Engineer: What surface does this nanobody cover on its target, a DUF4174 domain-containing protein from Aureimonas?

The target sequence is: MGALAMPQPGSAGPLDALRWEKRAFVVFARDKAAAARQLAALPARGLVERDMVVLLVSGEGAVKASGAAMDETPSSEALRRQFEVAPDVPFVALLVGKDGGVKVRETAPISAAALFGLIDGMPMRQQEMRSQ

The starting binder is: QVQLQESGGGLVQAGGSLRLSCAASGRTSSIADVGWFRQAPGKEREFVAAVILSSGRTYNADSVKGRFTISRDNAKNTVSLQMNSLKPEDTAVYYCAAMPPSNGPGGEIVYWGQGTQVTVSS

A model of the two together, with the target as the first chain:
Amino acid sequence: MGALAMPQPGSAGPLDALRWEKRAFVVFARDKAAAARQLAALPARGLVERDMVVLLVSGEGAVKASGAAMDETPSSEALRRQFEVAPDVPFVALLVGKDGGVKVRETAPISAAALFGLIDGMPMRQQEMRSQ
Amino acid sequence: QVQLQESGGGLVQAGGSLRLSCAASGRTSSIADVGWFRQAPGKEREFVAAVILSSGRTYNADSVKGRFTISRDNAKNTVSLQMNSLKPEDTAVYYCAAMPPSNGPGGEIVYWGQGTQVTVSS
């Protein structure tokens, strides 16, 4: 474990390509029913209007992306490492802003009203709505 | 408080180049990311390029990949956008923007410059 074992501060994160452009709603769910309830609660139009990518992490399989477009989908391992979500956690949902910050972390599904309401109160979102 | 001032805009022929600069003053230690946006008349403001100051990683919108390069001069507290192979559709007001570290209590805070006009003639 030499000096090359640890990246220095400022290592690229799995969602860095979204900075400035898109928000991420990352859902870790072993419980398929909870995952389905969460996704069904979020109207597609509302996601696209807010530049939101939804990333569903339901196991060791490929991460499923929906909502706003995303070029490359991060691995489940990278997302779990970044957000410190162990594979045995039944459900965690996170909102990651365009600034890369975690704005919400919940252990149960969150309503569109609560999620979109929080986003619509943020300064950058307010500016976006004025220029549309 | 952070203040941003753009410079380097102007009129250029298609195929030409321009270099925009964004100077930051005030509490510059509170800046984590810097980006460039543009807005053409009647269009929404769109992302052009950004640099994450802690990693030095840069990102470009697809429409400008290979033509525009963002860079930072830490000694001068400036960020520059080198624009090559300019096209008439690049005509817009270009805005510098900065975000503080993401761990603050407010969400997605951004500081904007006043903008600089870039006009690309055919």

Analyst: A patch of loops, helices and a little strand, mixing charged and nonpolar side chains. Numbering is sequential along each chain, with no antibody scheme. All structures and outcomes here are computed, and none is confirmed by experiment.

Engineer: Is there any binding benefit from p.Ser55Asp in CDR2?

Analyst: Yes, a predicted benefit, so this becomes the current lead. Serine touches target Gly10, whereas aspartate has no stable partner. Binder Gln39 gains a hydrogen bond to the backbone of target Ser131, but the contacts don't clearly explain the improvement.

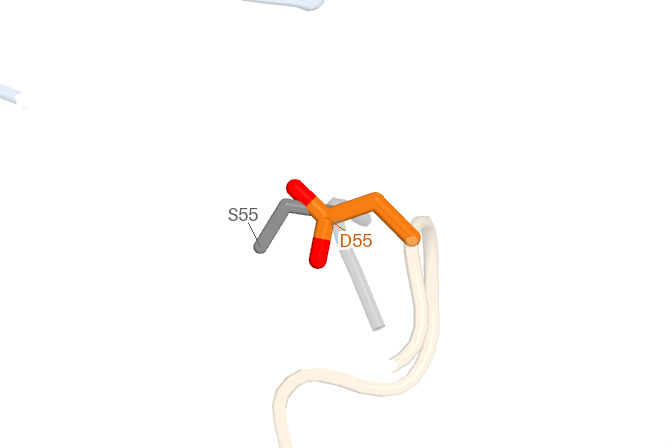
The p.Ser55Asp site has no target residue near enough to draw; close-ups show old side chains gray, new ones orange and target residues blue. Each close-up shows one of several predicted models, with close polar atoms joined by dashes; the description keeps to bonds found in a majority of the models.

Engineer: Is binding gained or reduced with p.Gly35Phe + p.Ser54Lys?

Analyst: Greatly reduced, in the prediction, and no reliable pose emerges. Gly35 in CDR1 only grazes target Trp20, as Ser54 does target Pro7. A phenyl ring may crowd the tryptophan, though the lysine could also be responsible.

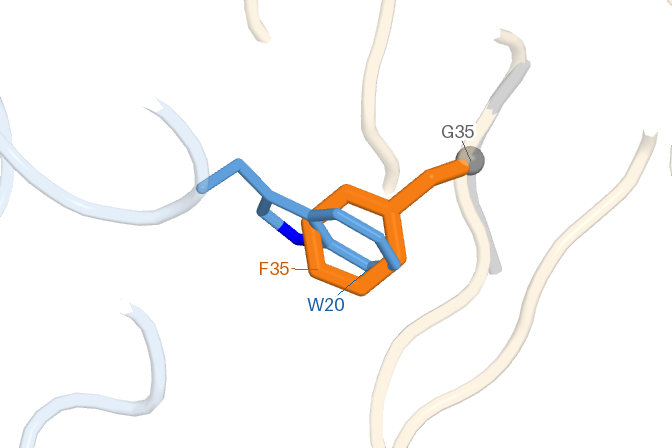
The p.Gly35Phe mutation is shown beside target Trp20.

Engineer: Is p.Glu108Leu in CDR3 bad news for binding?

Analyst: Yes, very bad predicted news, with no dependable pose. Glu108 forms a salt bridge with target Arg23, hydrogen-bonds to the Lys98 backbone and pairs backbone to backbone with Met124. Leucine cannot supply the side chain's polar bonds, which probably anchor this loop.

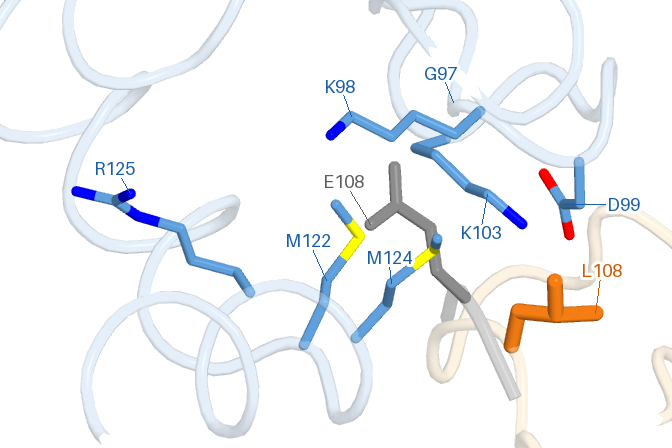
The p.Glu108Leu mutation is shown with target Lys98, Met122, Met124 and their neighbors.

Engineer: Does p.Asp33Ser in CDR1 bring any benefit?

Analyst: None. It's a large predicted liability. Asp33 makes a salt bridge with target Arg19 and a hydrogen bond with Trp20. Serine instead bonds to the backbone of target Gly121 as the binder shifts, suggesting that the carboxylate helps hold the pose.

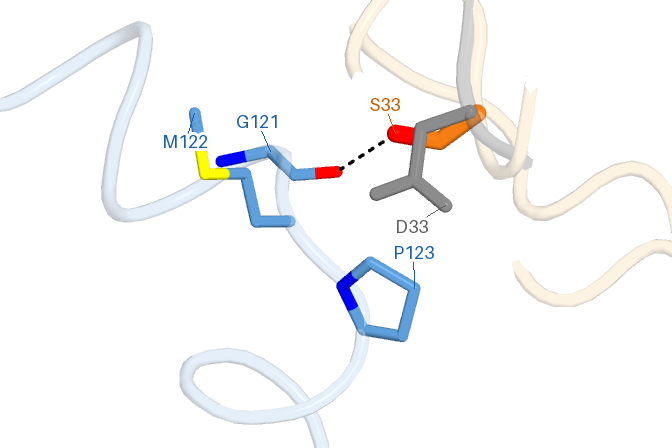
The p.Asp33Ser mutation is shown with target Gly121, Met122 and Pro123.

Engineer: Do we gain or lose binding with p.Gly35Pro + p.Arg57Tyr?

Analyst: We gain in the model, and both mutations enter the current lead. Proline rests against target Trp20, which glycine hardly reaches, and binder Ile52 and Tyr59 also meet that ring. Position 57 trades a salt bridge with target Asp16 for contact with Pro9. A snugger nonpolar pocket for Trp20 is a plausible reason, though neither mutation is isolated here.

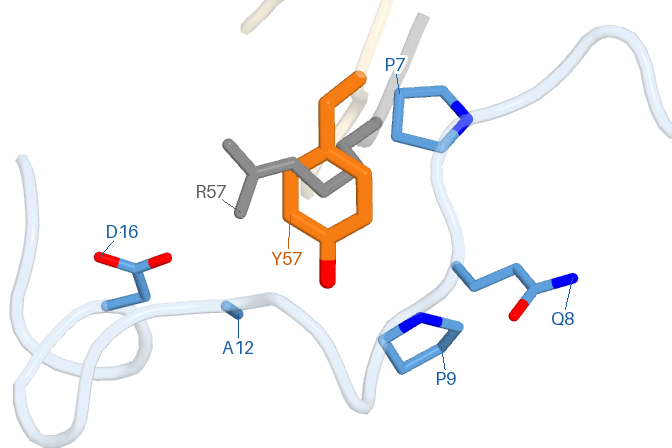
The p.Arg57Tyr mutation is shown with target Pro9, Asp16 and nearby residues.

Engineer: Does p.Ile52Arg + p.Gly107Glu spell trouble?

Analyst: Yes, serious trouble for predicted binding. Ile52 lies against target Trp20, while arginine gives that up and brings positive charge near target Arg19. Glu107 in CDR3 adds a backbone hydrogen bond to target Lys103, which glycine only brushes, but binder Glu108 now sits near the like-charged target Asp99. Either repulsion may contribute.

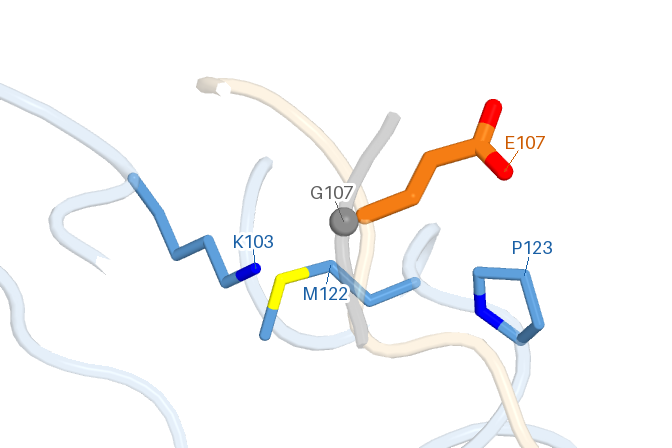
The p.Gly107Glu mutation is shown with target Lys103, Met122 and Pro123.

Engineer: Is anything won by p.Gly56Ala + p.Tyr57Gln in CDR2?

Analyst: No predicted benefit, no harm, so the current lead stays. Neither residue at 56 holds a contact. Glutamine loses the tyrosine's contact with target Pro9, but binder Pro101 picks one up there, which may compensate.

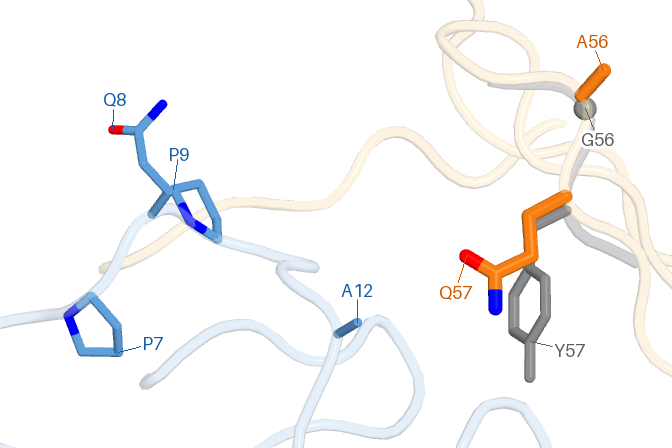
The p.Gly56Ala + p.Tyr57Gln pair is shown near target Pro7, Gln8, Pro9 and Ala12.

Engineer: Is binding strengthened or weakened by p.Asp33Glu?

Analyst: Much weakened, as modelled. The salt bridge with target Arg19 survives, but position 33 loses touch with Trp20, as do binder Ala50 and Ile52, although other residues reach it. The extra methylene seems to disturb the pocket, so charge alone is apparently not enough.

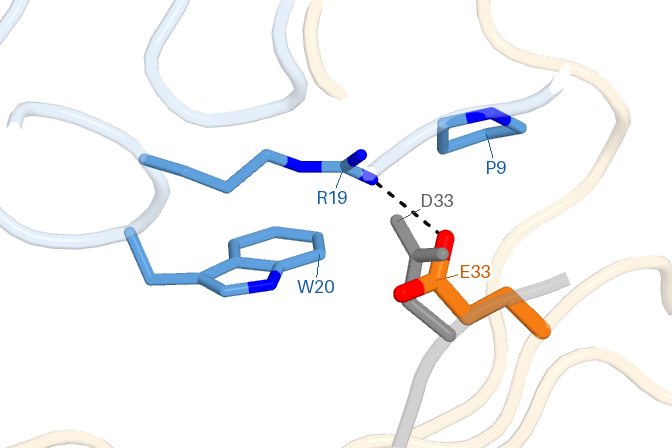
The p.Asp33Glu mutation is shown with target Pro9, Arg19 and Trp20.

Engineer: Is p.Asp55Ser + p.Tyr57Ser harmful?

Analyst: Yes, predicted binding falls sharply. Asp55 has no steady partner and Tyr57 leans on target Pro9, whereas both serines hydrogen-bond to target Glu106 in a different pose. Those bonds accompany the loss of the earlier fit and evidently don't make up for it.

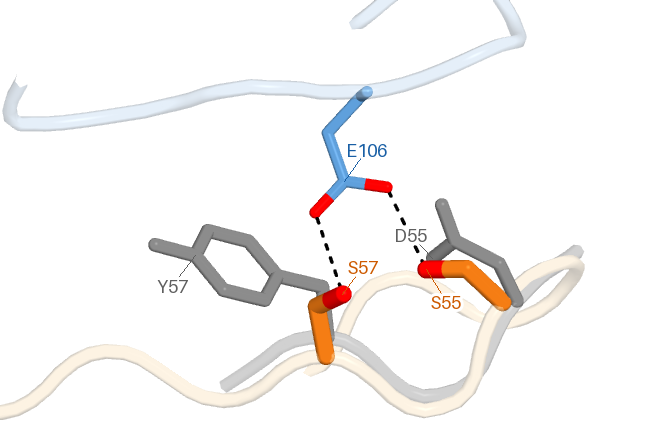
The p.Asp55Ser + p.Tyr57Ser pair is shown with target Glu106.

Engineer: Any benefit from p.Asp55Ile + p.Val110Phe?

Analyst: None, and the computed cost is large. Ile55 reaches target Ala12, where aspartate has no contact. In CDR3, Val110 sits against target Pro123 and Met124; phenylalanine keeps Met124 but swaps Pro123 for Gln127, which binder Arg45 loses. The ring may be too bulky, but removing Asp55 could matter too.

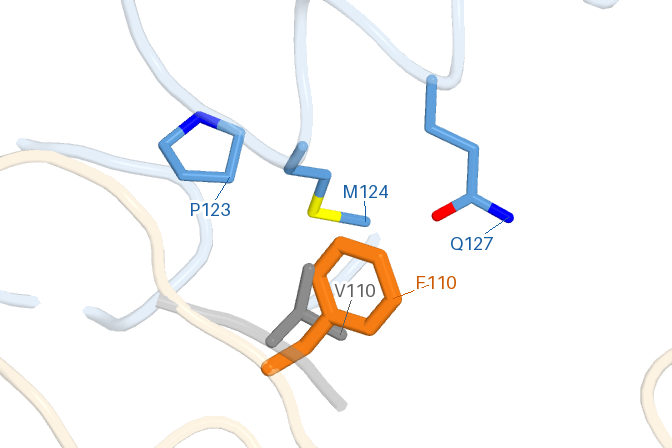
The p.Val110Phe mutation is shown with target Pro123, Met124 and Gln127.

Engineer: Does binding rise or fall with p.Pro35Leu + p.Ala50Gly?

Analyst: It is predicted to fall steeply, leaving no trustworthy pose. Pro35 and Ala50 both line the space for target Trp20. Leucine enlarges one wall while glycine pares back another, and either could spoil the fit.

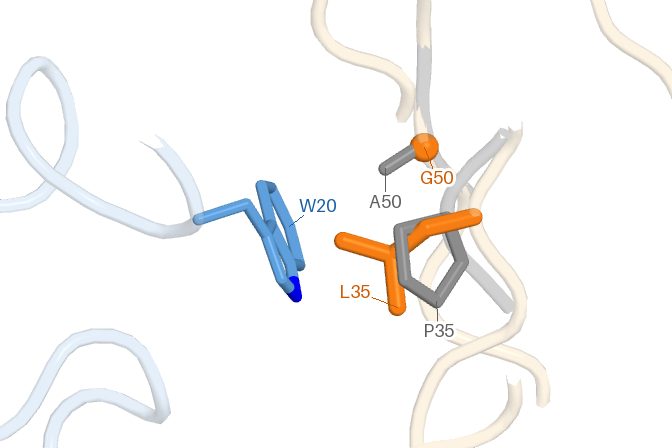
The p.Pro35Leu + p.Ala50Gly pair is shown around target Trp20.

Engineer: Is p.Tyr57Trp + p.Tyr59His in CDR2 a setback?

Analyst: Yes, a major one in the prediction. Tyr57 contacts target Pro9, and Tyr59 contacts Asp16 and Trp20. Neither replacement holds a contact, the pose shifts, and binder Asp33 leaves Trp20. Aromatic character alone doesn't appear to preserve the fit.

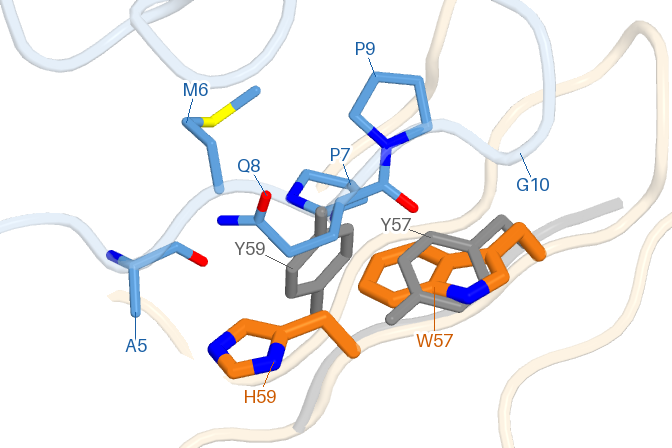
The p.Tyr57Trp + p.Tyr59His pair is shown with the target stretch from Ala5 to Gly10.

Engineer: Does binding benefit from p.Tyr59Lys + p.Ile109Gln?

Analyst: Yes, it is predicted to, and both join the current lead. Like tyrosine, lysine lies along target Trp20, but it adds hydrogen bonds to the backbone of Asp16, Ala17 and Arg19 and a salt bridge with Glu21. An ammonium group suits such a cluster of oxygens. Gln109 in CDR3 keeps isoleucine's contact with target Pro123, so lysine looks the likelier cause, though the two change together.

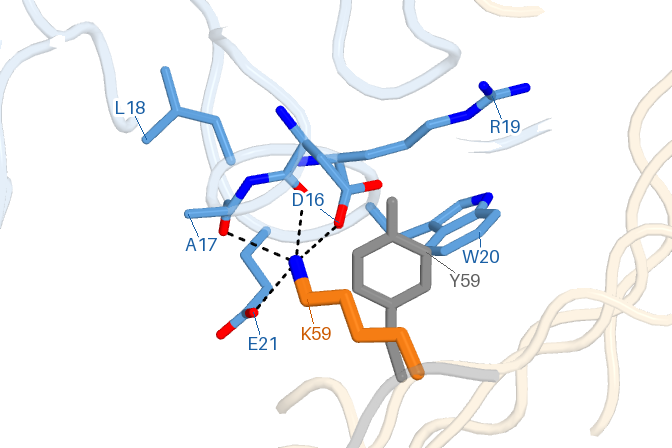
The p.Tyr59Lys mutation is shown with target residues Asp16 through Glu21.

Engineer: Is binding gained or reduced with p.Val110Asp?

Analyst: Heavily reduced in the model, with no credible pose. Valine covers the nonpolar target Pro123 and Met124. Aspartate would put a charge there, probably at the cost of shedding water without finding a partner.

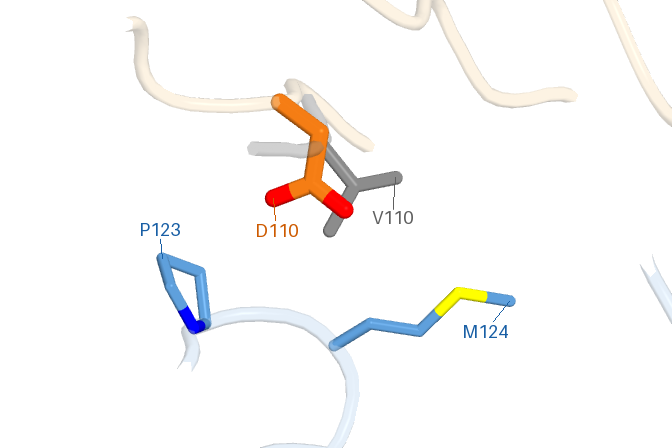
The p.Val110Asp mutation is shown with target Pro123 and Met124.

Engineer: Is p.Pro35Gly + p.Lys59Tyr bad news?

Analyst: Yes, predicted binding is far worse with these starting residues restored. Glycine scarcely reaches target Trp20, and tyrosine replaces the lysine's polar network with a nonpolar contact at target Arg19. Binder Ile52 and Tyr57 also lose Trp20. This supports the pair Pro35 and Lys59 without separating their contributions.

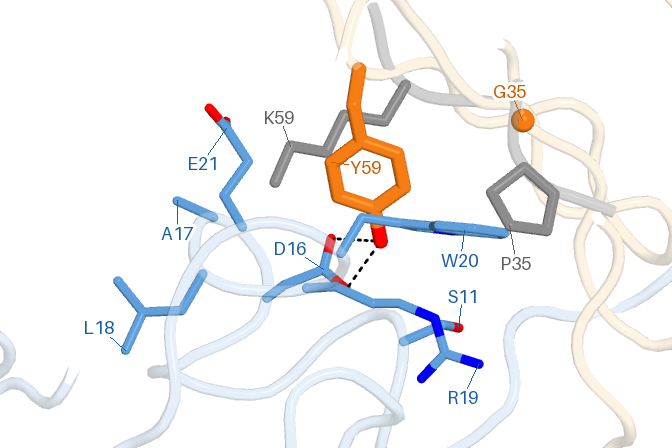
The p.Pro35Gly + p.Lys59Tyr pair is shown with target Ser11 and Asp16 through Glu21.

Engineer: Which design is best overall?

Analyst: The one carrying p.Gly35Pro + p.Ser55Asp + p.Arg57Tyr + p.Tyr59Lys + p.Ile109Gln. Its predicted binding is far better than the starting binder's, and its modelled interface is confident.

Its sequence is: QVQLQESGGGLVQAGGSLRLSCAASGRTSSIADVPWFRQAPGKEREFVAAVILSDGYTKNADSVKGRFTISRDNAKNTVSLQMNSLKPEDTAVYYCAAMPPSNGPGGEQVYWGQGTQVTVSS

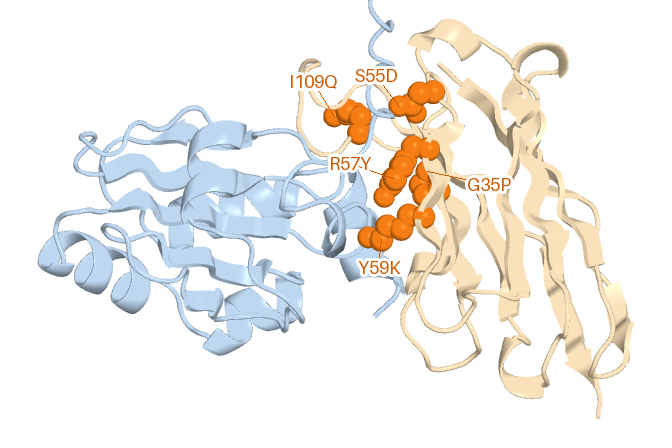
The final complex shows the target in pale blue, the binder in pale orange and side chains that differ from the start as orange spheres.

Engineer: What does this target want from a binder?

Analyst: The predictions favor a close-fitting pocket for target Trp20, built from binder Pro35, Phe47, Ala50, Ile52 and Tyr57. At its rim they favor a short acid, Asp33, against target Arg19, and a long base, Lys59, reaching target Glu21 and the nearby backbone.

In CDR3, they favor Glu108 paired with target Arg23, and a compact nonpolar Val110 over target Pro123 and Met124. Asp55 helps for unclear reasons, while positions 56, 57 and 109 accept some substitutions.

The single mutations warn against serine or glutamate at 33, removing the acid at 108 and putting an acid at 110. Less certainly, because they come from paired mutations, the predictions disfavor bulk at 35 or 110 and positive charge at 52.